# Shaping a nanobody against shikimate kinase

A phenylalanine sat on a helix of bacterial shikimate kinase, offering its ring to an approaching nanobody. Around it lay greasy side chains, charged groups and a loop with exposed backbone. All structures and outcomes here were computed, and none was tested at the bench.

The target: MNTVFITGFMGSGKTTVGRILSHLTGDVFVDLDEEIVRRSGMAIAQIFAMHGEEYFRQMESAILMELASKGGILALGGGAVIDAGSRKLIMKSGTVVYLRASAATLIGRLRDGSASRPLLASAVLDDFVPTMLRERSAVYEDAHLIIDTDSLTPRQVADLVINKMGRSIR

The starting nanobody: QVQLQESGGGLVQAGGSLRLSCAASGSDGVIEANGWYRQAPGKQREFVAISYLENIAYAGSVKGRFTISRDNAKNTVYLQMNSLEPEDTAVYYCNVTIARQSYWGQGTQVTVSA

Predicted complex (target, then binder):
């Protein structure tokens, strides 16, 4: 019924889990970063390079505000919850689910992935991911549900989300 | 073929400032990610700052003193280094990602005298 927001650092599996949730529940799934790309006609890296962070954050916040009241399942970019206004909005608009993973797991997924994200050298990833997780953990943990994903498949993660939401919503 | 030109190093007194530049040429692509590393004599290379999409990470030892930035029109990355200390003496290397490929600069010396 209420919107399900999926948060987590890049590489946490938000899009994959969101699509599985959509399949299992029949709810519409939207990936906020994909929606930004669709509306702008530009890849995320190009948006940052050409227009800068402020422009991206304004677009991100505006689309999030539009979608937050529509129900369904919405995966947020890794930085979307840094903005306090956006955090307040999603916490009151539905259920916020943080997909938590260790730095080692995230590094492994990012190293192996060939998604739309730019690649970092392996040594750069080893420094970047732990640093960003330490800086962001308190913000991500401000969520209704926290799912530890290191030892779980995306389907197992989705099944846990449904189970915990049923208990929380009843 | 992408080439990186680092500049802006040199000798400076403690408490002073320097700005390092890293200009990319030889590609039509934009810089998608960038960072600065440094290596002091007898030590391992360590990260200084990394900028990736909307995220910037700084090493604890430089946070608040150093600022990474970019000039998109010039395909150039900068490291502004303020309140320099003798412990900041090192060869500084830029790293950039263009078209999903990672490139390293050859390094520029920064020396901070007491």
């Amino acid at each position: 019924m209420n919107t399900v927001f999926i948060t987590g650092f890049m590489g946490s599996g938000k899009t994959t889990v969101g699509r599985i949730l959509s399949h299992l529940t029949g709810d519409v799934f939207v990936d906020l970063d994909e929606e930004i790309v669709r509306r702008s006609g530009m890849a995320i890296a190009q948006i940052f390079a050409m227009h800068g962070e402020e422009y991206f954050r304004q677009m991100e916040s505006a689309i999030l505000m539009e979608l937050a009241s529509k129900g369904g399942i919405l995966a947020l970019g890794g930085g979307a919850v840094i903005d306090a206004g956006s955090r307040k909005l999603i916490m009151k608009s539905g259920t916020v689910v943080y997909l938590r993973a260790s730095a080692a797991t995230l590094i492994g997924r990012l190293r192996d992935g060939s998604a739309s994200r730019p690649l970092l050298a392996s040594a750069v990833l080893d420094d970047f991911v732990p640093t960003m997780l330490r800086e962001r953990s308190a913000v991500y943990e401000d969520a209704h549900l926290i799912i530890d994903t290191d030892s779980l498949t995306p389907r197992q993660v989705a099944d846990l989300v449904i189970n915990k939401m049923g208990r929380s919503i009843r | 073929q992408v080439q990186l030109q680092e500049s802006g190093g040199g000798l400076v007194q403690a408490g002073g400032s320097l700005r390092l530049s890293c200009a990319a040429s030889g590609s039509d692509g934009v810089i998608e990610a960038n960072g600065w590393y440094r290596q002091a004599p007898g030590k391992q290379r360590e990260f200084v700052a990394i900028s990736y999409l909307e995220n910037i990470a700084y090493a604890g030892s430089v946070k608040g003193r150093f600022t990474i930035s970019r000039d998109n029109a010039k395909n150039t990355v900068y490291l502004q280094m303020n309140s320099l200390e003798p412990e900041d003496t090192a060869v500084y290397y830029c790293n950039v990602t263009i078209a999903r490929q990672s490139y390293w600069g050859q390094g520029t010396q920064v020396t901070v005298s007491a």

That phenylalanine was the target's F128. Numbering runs sequentially along each chain, without an antibody scheme, and mutated positions always belong to the binder. A script made each candidate from the best design so far, the incumbent, and the two were then compared.

## 1. Position 57

The first candidate changed A to Y at position 57, in CDR2, and was predicted to bind much more weakly. The alanine had rested against the target's F128, T131 and M132. Tyrosine lost T131, and the binder's Y37 and I50 lost their contacts with the target's D127. The ring probably needed more room than this spot offered. The starting design stayed.

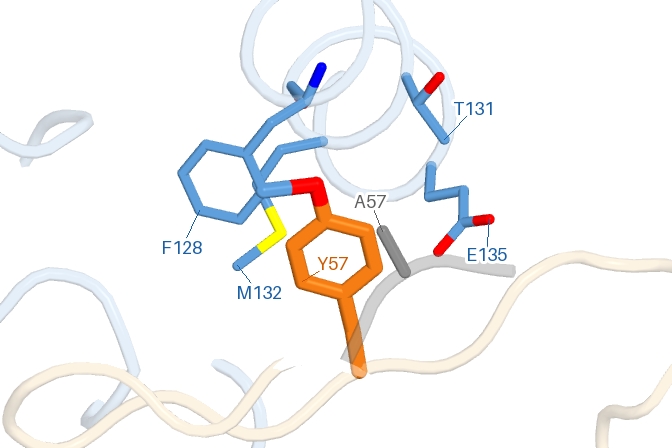
A to Y at position 57 beside the target's F128, T131 and M132, with the old side chain gray, the new one orange and target residues blue. Only one of the repeated predictions is pictured each time, with dashes for its possible hydrogen bonds; the text goes by what most predictions agree on, which may be fewer bonds.

## 2. Positions 52, 53 and 54

With Y to A at position 52, L to G at 53 and E to R at 54, predicted binding was far weaker, and the incumbent remained. No reliable pose emerged. The tyrosine had touched the target's M10, P118, L120 and F128, and the leucine its A45 and P118. Stripping away that hydrophobic surface was a plausible cause, though no mutation was isolated.

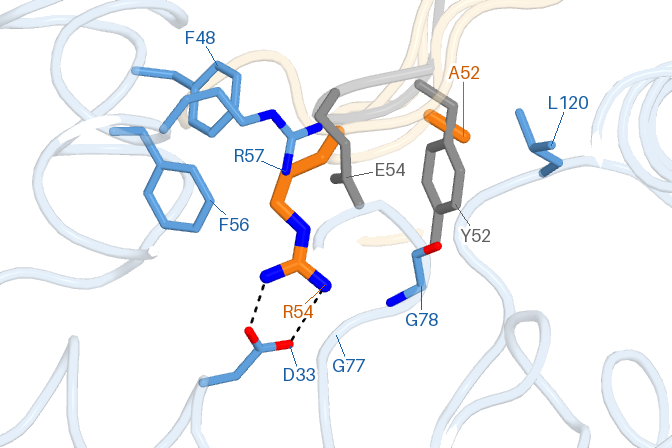
Y to A at position 52 and E to R at 54, with target residues including D33, R57 and L120.

## 3. Positions 30, 31 and 55

Next came V to L at position 30, I to L at 31 and N to I at 55. This candidate was also expected to bind much more weakly and was dropped. Its placement was too uncertain to read. Isoleucine could not have kept the asparagine's hydrogen bond to the target's R136, but the two CDR1 mutations may have mattered too.

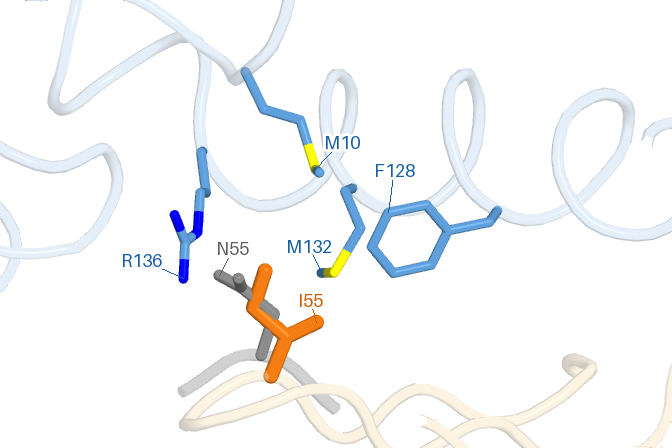
N to I at position 55, with the target's F128, M132 and R136.

## 4. Positions 30, 54 and 55

V to I at position 30, E to R at 54 and N to D at 55 gave a candidate predicted to bind more tightly. It became the incumbent.

The isoleucine reached beyond the target's A49 to A45 and Q46. The arginine formed a salt bridge with the target's D33 and lay against F48 and F56, despite the like charge of R57 nearby. The aspartate turned a hydrogen bond with the target's R136 into a salt bridge. Better charge pairing probably helped, but the credit was shared.

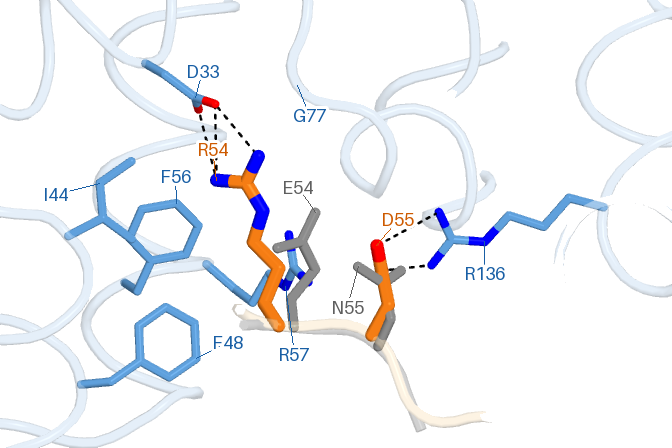
E to R at position 54 and N to D at 55, near the target's D33, F48, R57 and R136.

## 5. Positions 55, 57 and 58

A candidate with D to E at position 55, A to G at 57 and Y to M at 58 was predicted to bind far more weakly, and was set aside. Glutamate kept the bridge to the target's R136, and position 58 stayed peripheral. Glycine, however, lost the target's F128 and only grazed T131 and M132. A missing methyl group and a looser backbone might both have contributed.

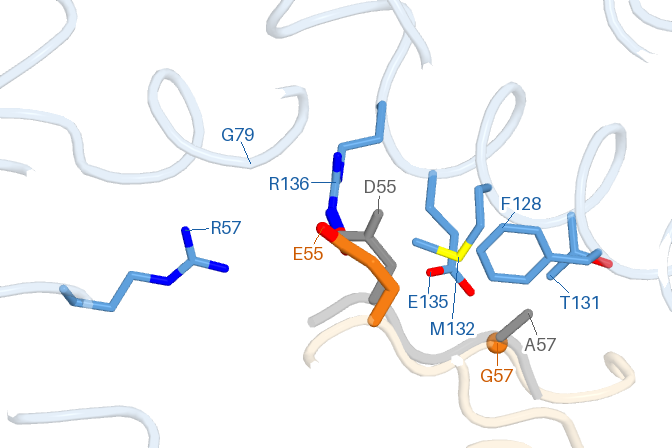
D to E at position 55 and A to G at 57, with the target's F128, M132 and R136.

## 6. Positions 32, 34 and 101

E to S at position 32, N to R at 34 and Q to R at 101 led to tighter predicted binding, and all were carried forward. The glutamate had leaned on the target's P118. Serine instead hydrogen-bonded to the backbone of the target's L119, as the binder's Y52 now did too. A small polar group seemed to suit this loop. Neither new arginine made a lasting contact, though indirect effects remained possible.

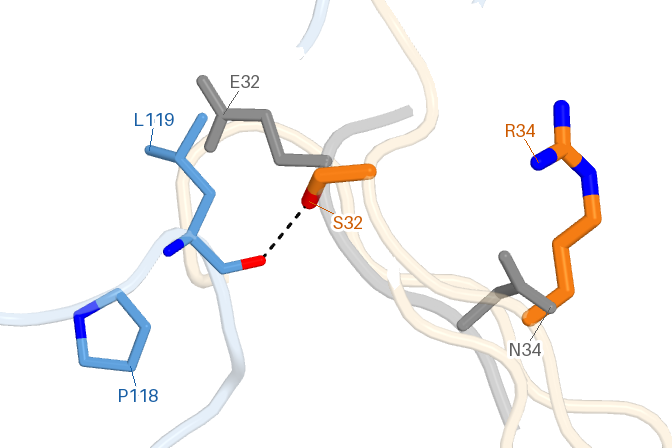
E to S at position 32 and N to R at 34, with the target's P118 and L119.

## 7. Position 99

Changing A to R at position 99, in CDR3, left predicted binding about the same. Neither side chain held on to the target, so the added charge apparently had nothing to work with. The incumbent kept its alanine.

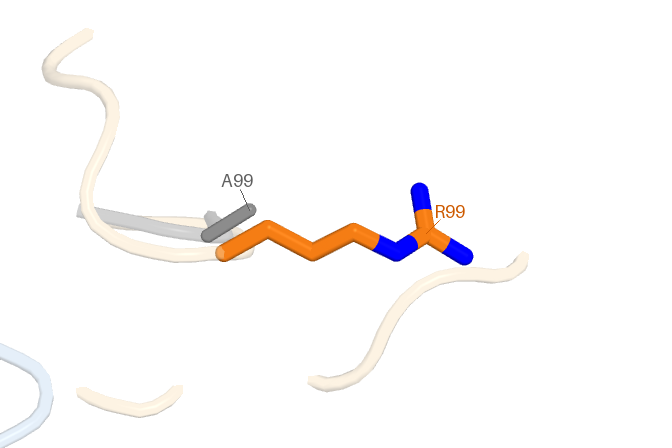
A to R at position 99, with no target residue close enough to draw.

## 8. Positions 54, 58 and 97

R to L at position 54, Y to R at 58 and T to N at 97 produced a candidate expected to bind much more weakly, which went no further. In the incumbent's model, the binder's R54 now paired with the target's E60. Leucine kept contact with the target's F48 and F56 but could form no salt bridge. The new asparagine hydrogen-bonded to the backbone of the target's A121, while the binder's S32 and Y52 slipped from L119. Either loss could have mattered.

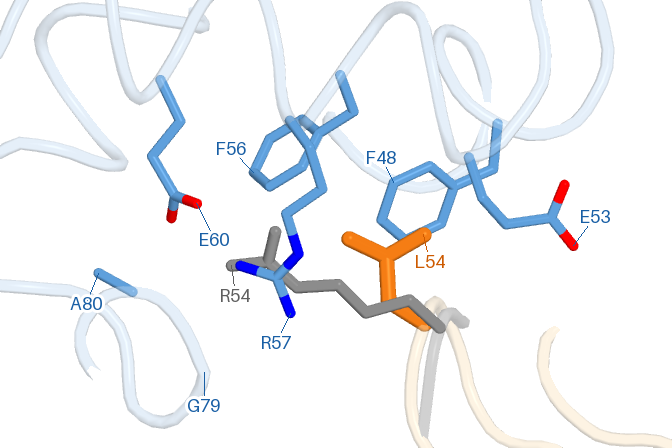
R to L at position 54 among the target's F48, F56, R57 and E60.

## 9. Positions 33, 52 and 57

Predicted binding was far weaker with A to I at position 33, Y to F at 52 and A to G at 57, so the incumbent stood. Isoleucine gained contacts with the target's L119 and V124. Phenylalanine, lacking a hydroxyl, kept the target's M10 and F128 but lost the loop from P118 to L120, hydrogen bond included. Glycine again left F128. The new contacts apparently could not offset these losses.

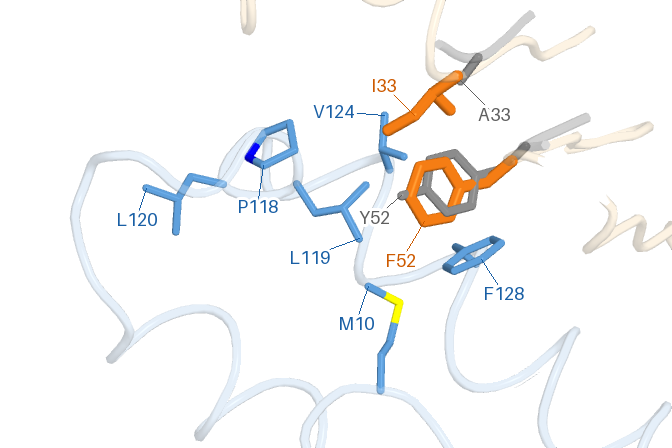
A to I at position 33 and Y to F at 52, with the target's L119, V124 and F128.

## 10. Position 58

Y to F at position 58 was predicted to bind about as tightly as the incumbent, and was not adopted. Both rings merely brushed the target's T131. Here, at the rim of the interface, the hydroxyl seemed dispensable.

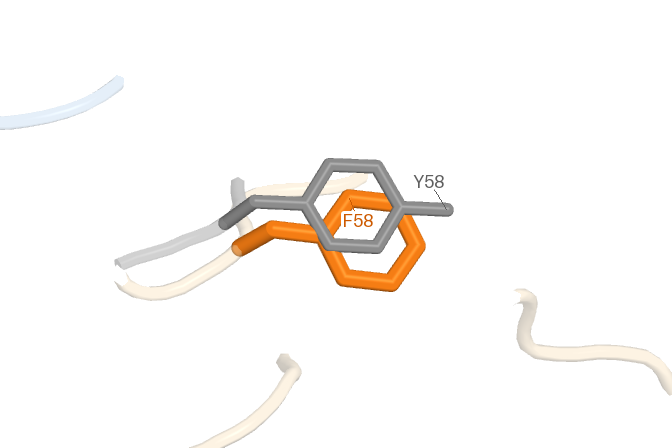
Y to F at position 58, with no target residue near enough to show.

## 11. Position 102

With S to L at position 102, in CDR3, the candidate was predicted to bind more tightly and took over as incumbent. Serine had hardly reached the target's A121. Leucine settled against both A121 and V124, and the binder's Y37 gained contact with V124 as well. This lone mutation suggested a benefit from covering a small hydrophobic patch.

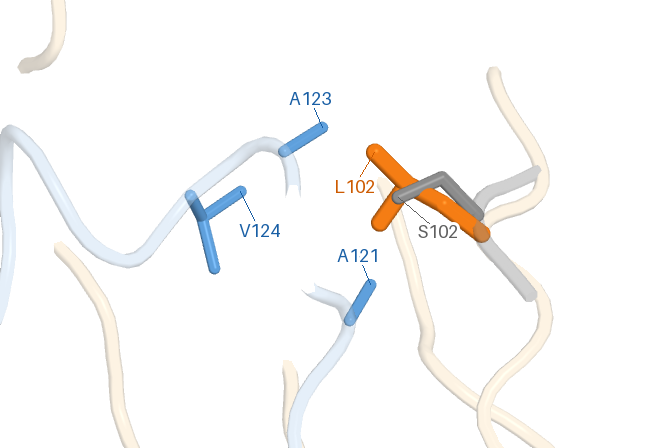
S to L at position 102 beside the target's A121, A123 and V124.

## 12. Position 55

D to R at position 55 was expected to bind far more weakly and was rejected. The model found no dependable pose. Since the aspartate had paired with the target's R136, the likely explanation was a lost salt bridge, replaced by a bulky group of like charge.

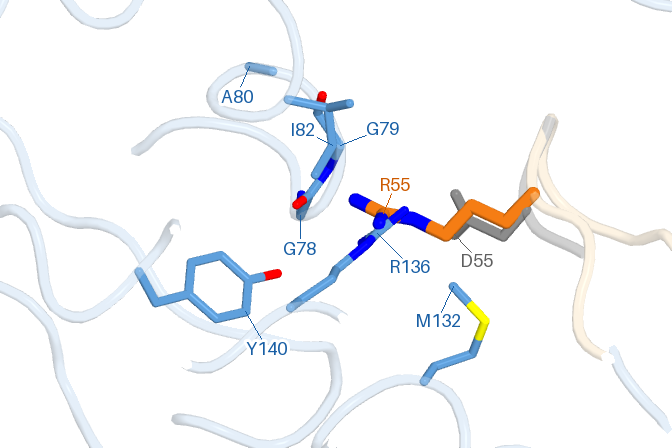
D to R at position 55, laid onto the earlier design's pose, near the target's M132, R136 and Y140.

## 13. Position 53

Changing L to Y at position 53 gave weaker predicted binding, and the leucine stayed. It had fitted against the target's I44, A45 and F48. Tyrosine lost I44, and the binder's neighbouring Y52 let go of the target's L119. The larger ring may have nudged CDR2 out of position.

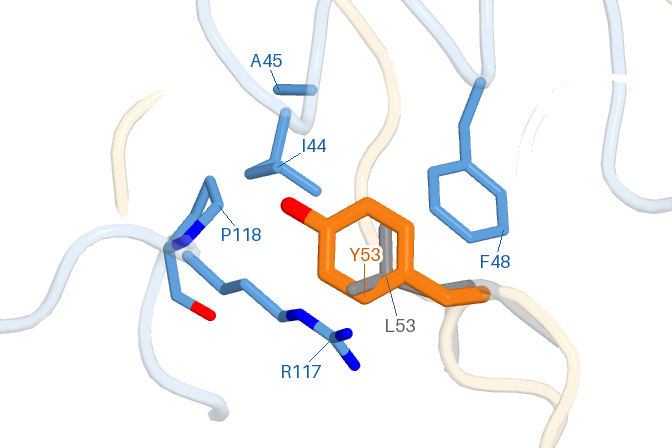
L to Y at position 53, with the target's I44, A45, F48 and P118.

## 14. Positions 32, 54 and 102

This candidate combined S to E at position 32, R to L at 54 and L to S at 102. It was predicted to bind much more weakly, leaving the incumbent in place. Glutamate left the target's L119 for A45, leucine gave up the bridge to the target's E60, and serine lost V124. Features of several earlier gains vanished together, so their separate costs were unknown.

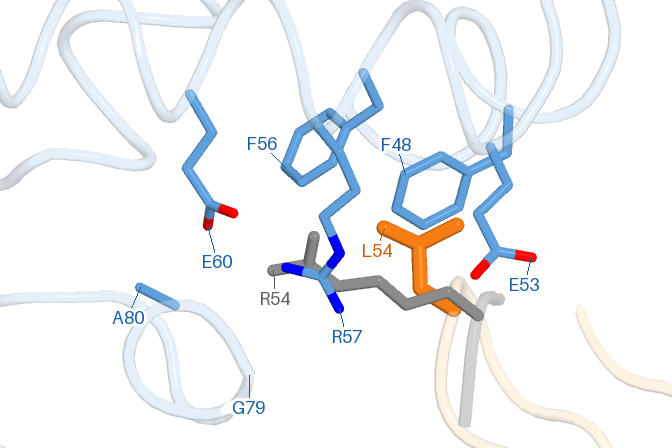
R to L at position 54, with the target's F48, F56, E60 and G79.

## 15. Positions 30, 33 and 100

For I to W at position 30, A to F at 33 and R to D at 100, the prediction was far weaker binding, and none was kept. Tryptophan traded the target's A45 for M50, and phenylalanine reached its L120, V124 and F128. Aspartate removed a like charge near the target's R117, but also the arginine's hydrogen bonds to the backbone of R117 and P118. The binder's S32 and Y52 lost their bonds to L119 too. Holding that backbone may have mattered more than matching charge.

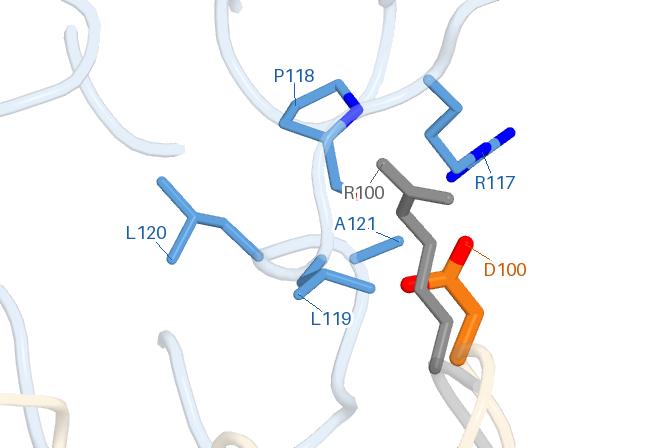
R to D at position 100 beside the target's loop from R117 to A121.

## 16. Positions 30, 52 and 57

I to W at position 30, Y to M at 52 and A to L at 57 made a candidate predicted to bind much more weakly, and it was discarded. Tryptophan retained only the target's A45. Methionine lost the target's P118 and L119, including the backbone hydrogen bond. Leucine kept the alanine's partners, but the binder's I50 left the target's D127, as in the first candidate, perhaps through crowding.

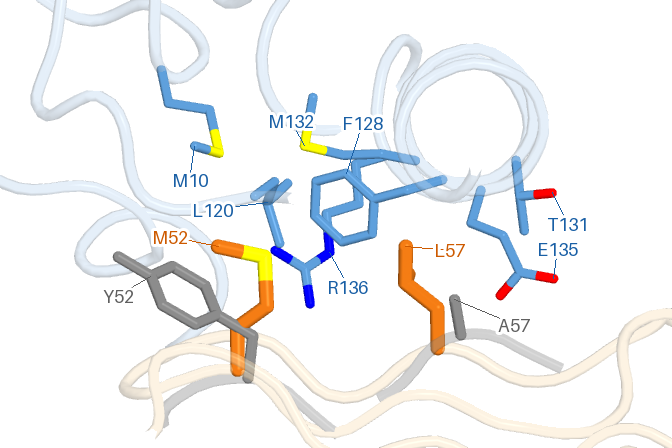
Y to M at position 52 and A to L at 57, with the target's M10, L120, F128 and M132.

## 17. Positions 54, 58 and 102

R to K at position 54, Y to E at 58 and L to F at 102 were together predicted to bind far more weakly, and the incumbent held. Lysine bridged to the target's D33 instead of E60 and lost the hydrogen bond to G79. Glutamate remained peripheral. Phenylalanine shifted from the target's V124 onto the loop, where the binder's S32 lost L119. Keeping similar chemistry was apparently not enough, though the cause was not isolated.

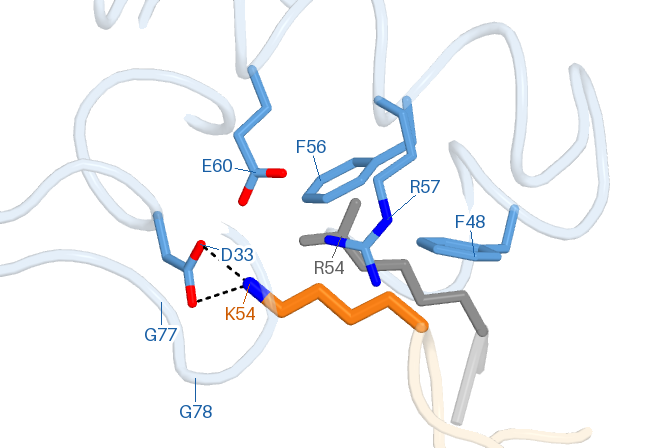
R to K at position 54 among the target's D33, F48, R57 and E60.

## What this target wants

The best design was candidate 11, predicted to bind far more tightly than the start, with a confidently modelled interface. It carried V to I at position 30, E to S at 32, N to R at 34, E to R at 54, N to D at 55, Q to R at 101 and S to L at 102.

Its sequence: QVQLQESGGGLVQAGGSLRLSCAASGSDGIISARGWYRQAPGKQREFVAISYLRDIAYAGSVKGRFTISRDNAKNTVYLQMNSLEPEDTAVYYCNVTIARRLYWGQGTQVTVSA

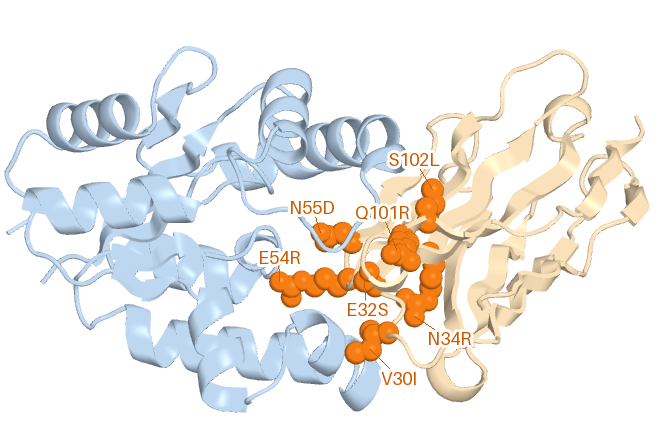
The final complex, with the target pale blue, the binder pale orange and side chains that differ from the start as orange spheres.

The predictions favored a CDR2 with tyrosine at 52, spanning the target's F128 and L119, leucine at 53 against I44, and a small alanine at 57. They favored arginine at 54 near the target's E60 or D33, and aspartate at 55 facing R136. The binder's S32, Y52 and R100 held the backbone of the target's loop, while its framework Y37, F47 and K63 met the helix from D127 to E135.

Medium-sized aliphatic side chains suited the edges: isoleucine at 30 by the target's A45 and A49, and leucine at 102 on A121 and V124. The single mutations at 58 and 99 mattered little.

The clearest things to avoid were tyrosine at 53 or 57 and arginine at 55, each tested alone. Combined mutations also argued, less directly, against glycine at 57, bulk at 33, replacing the binder's Y52 or R54, and loosening the hold on the target's L119.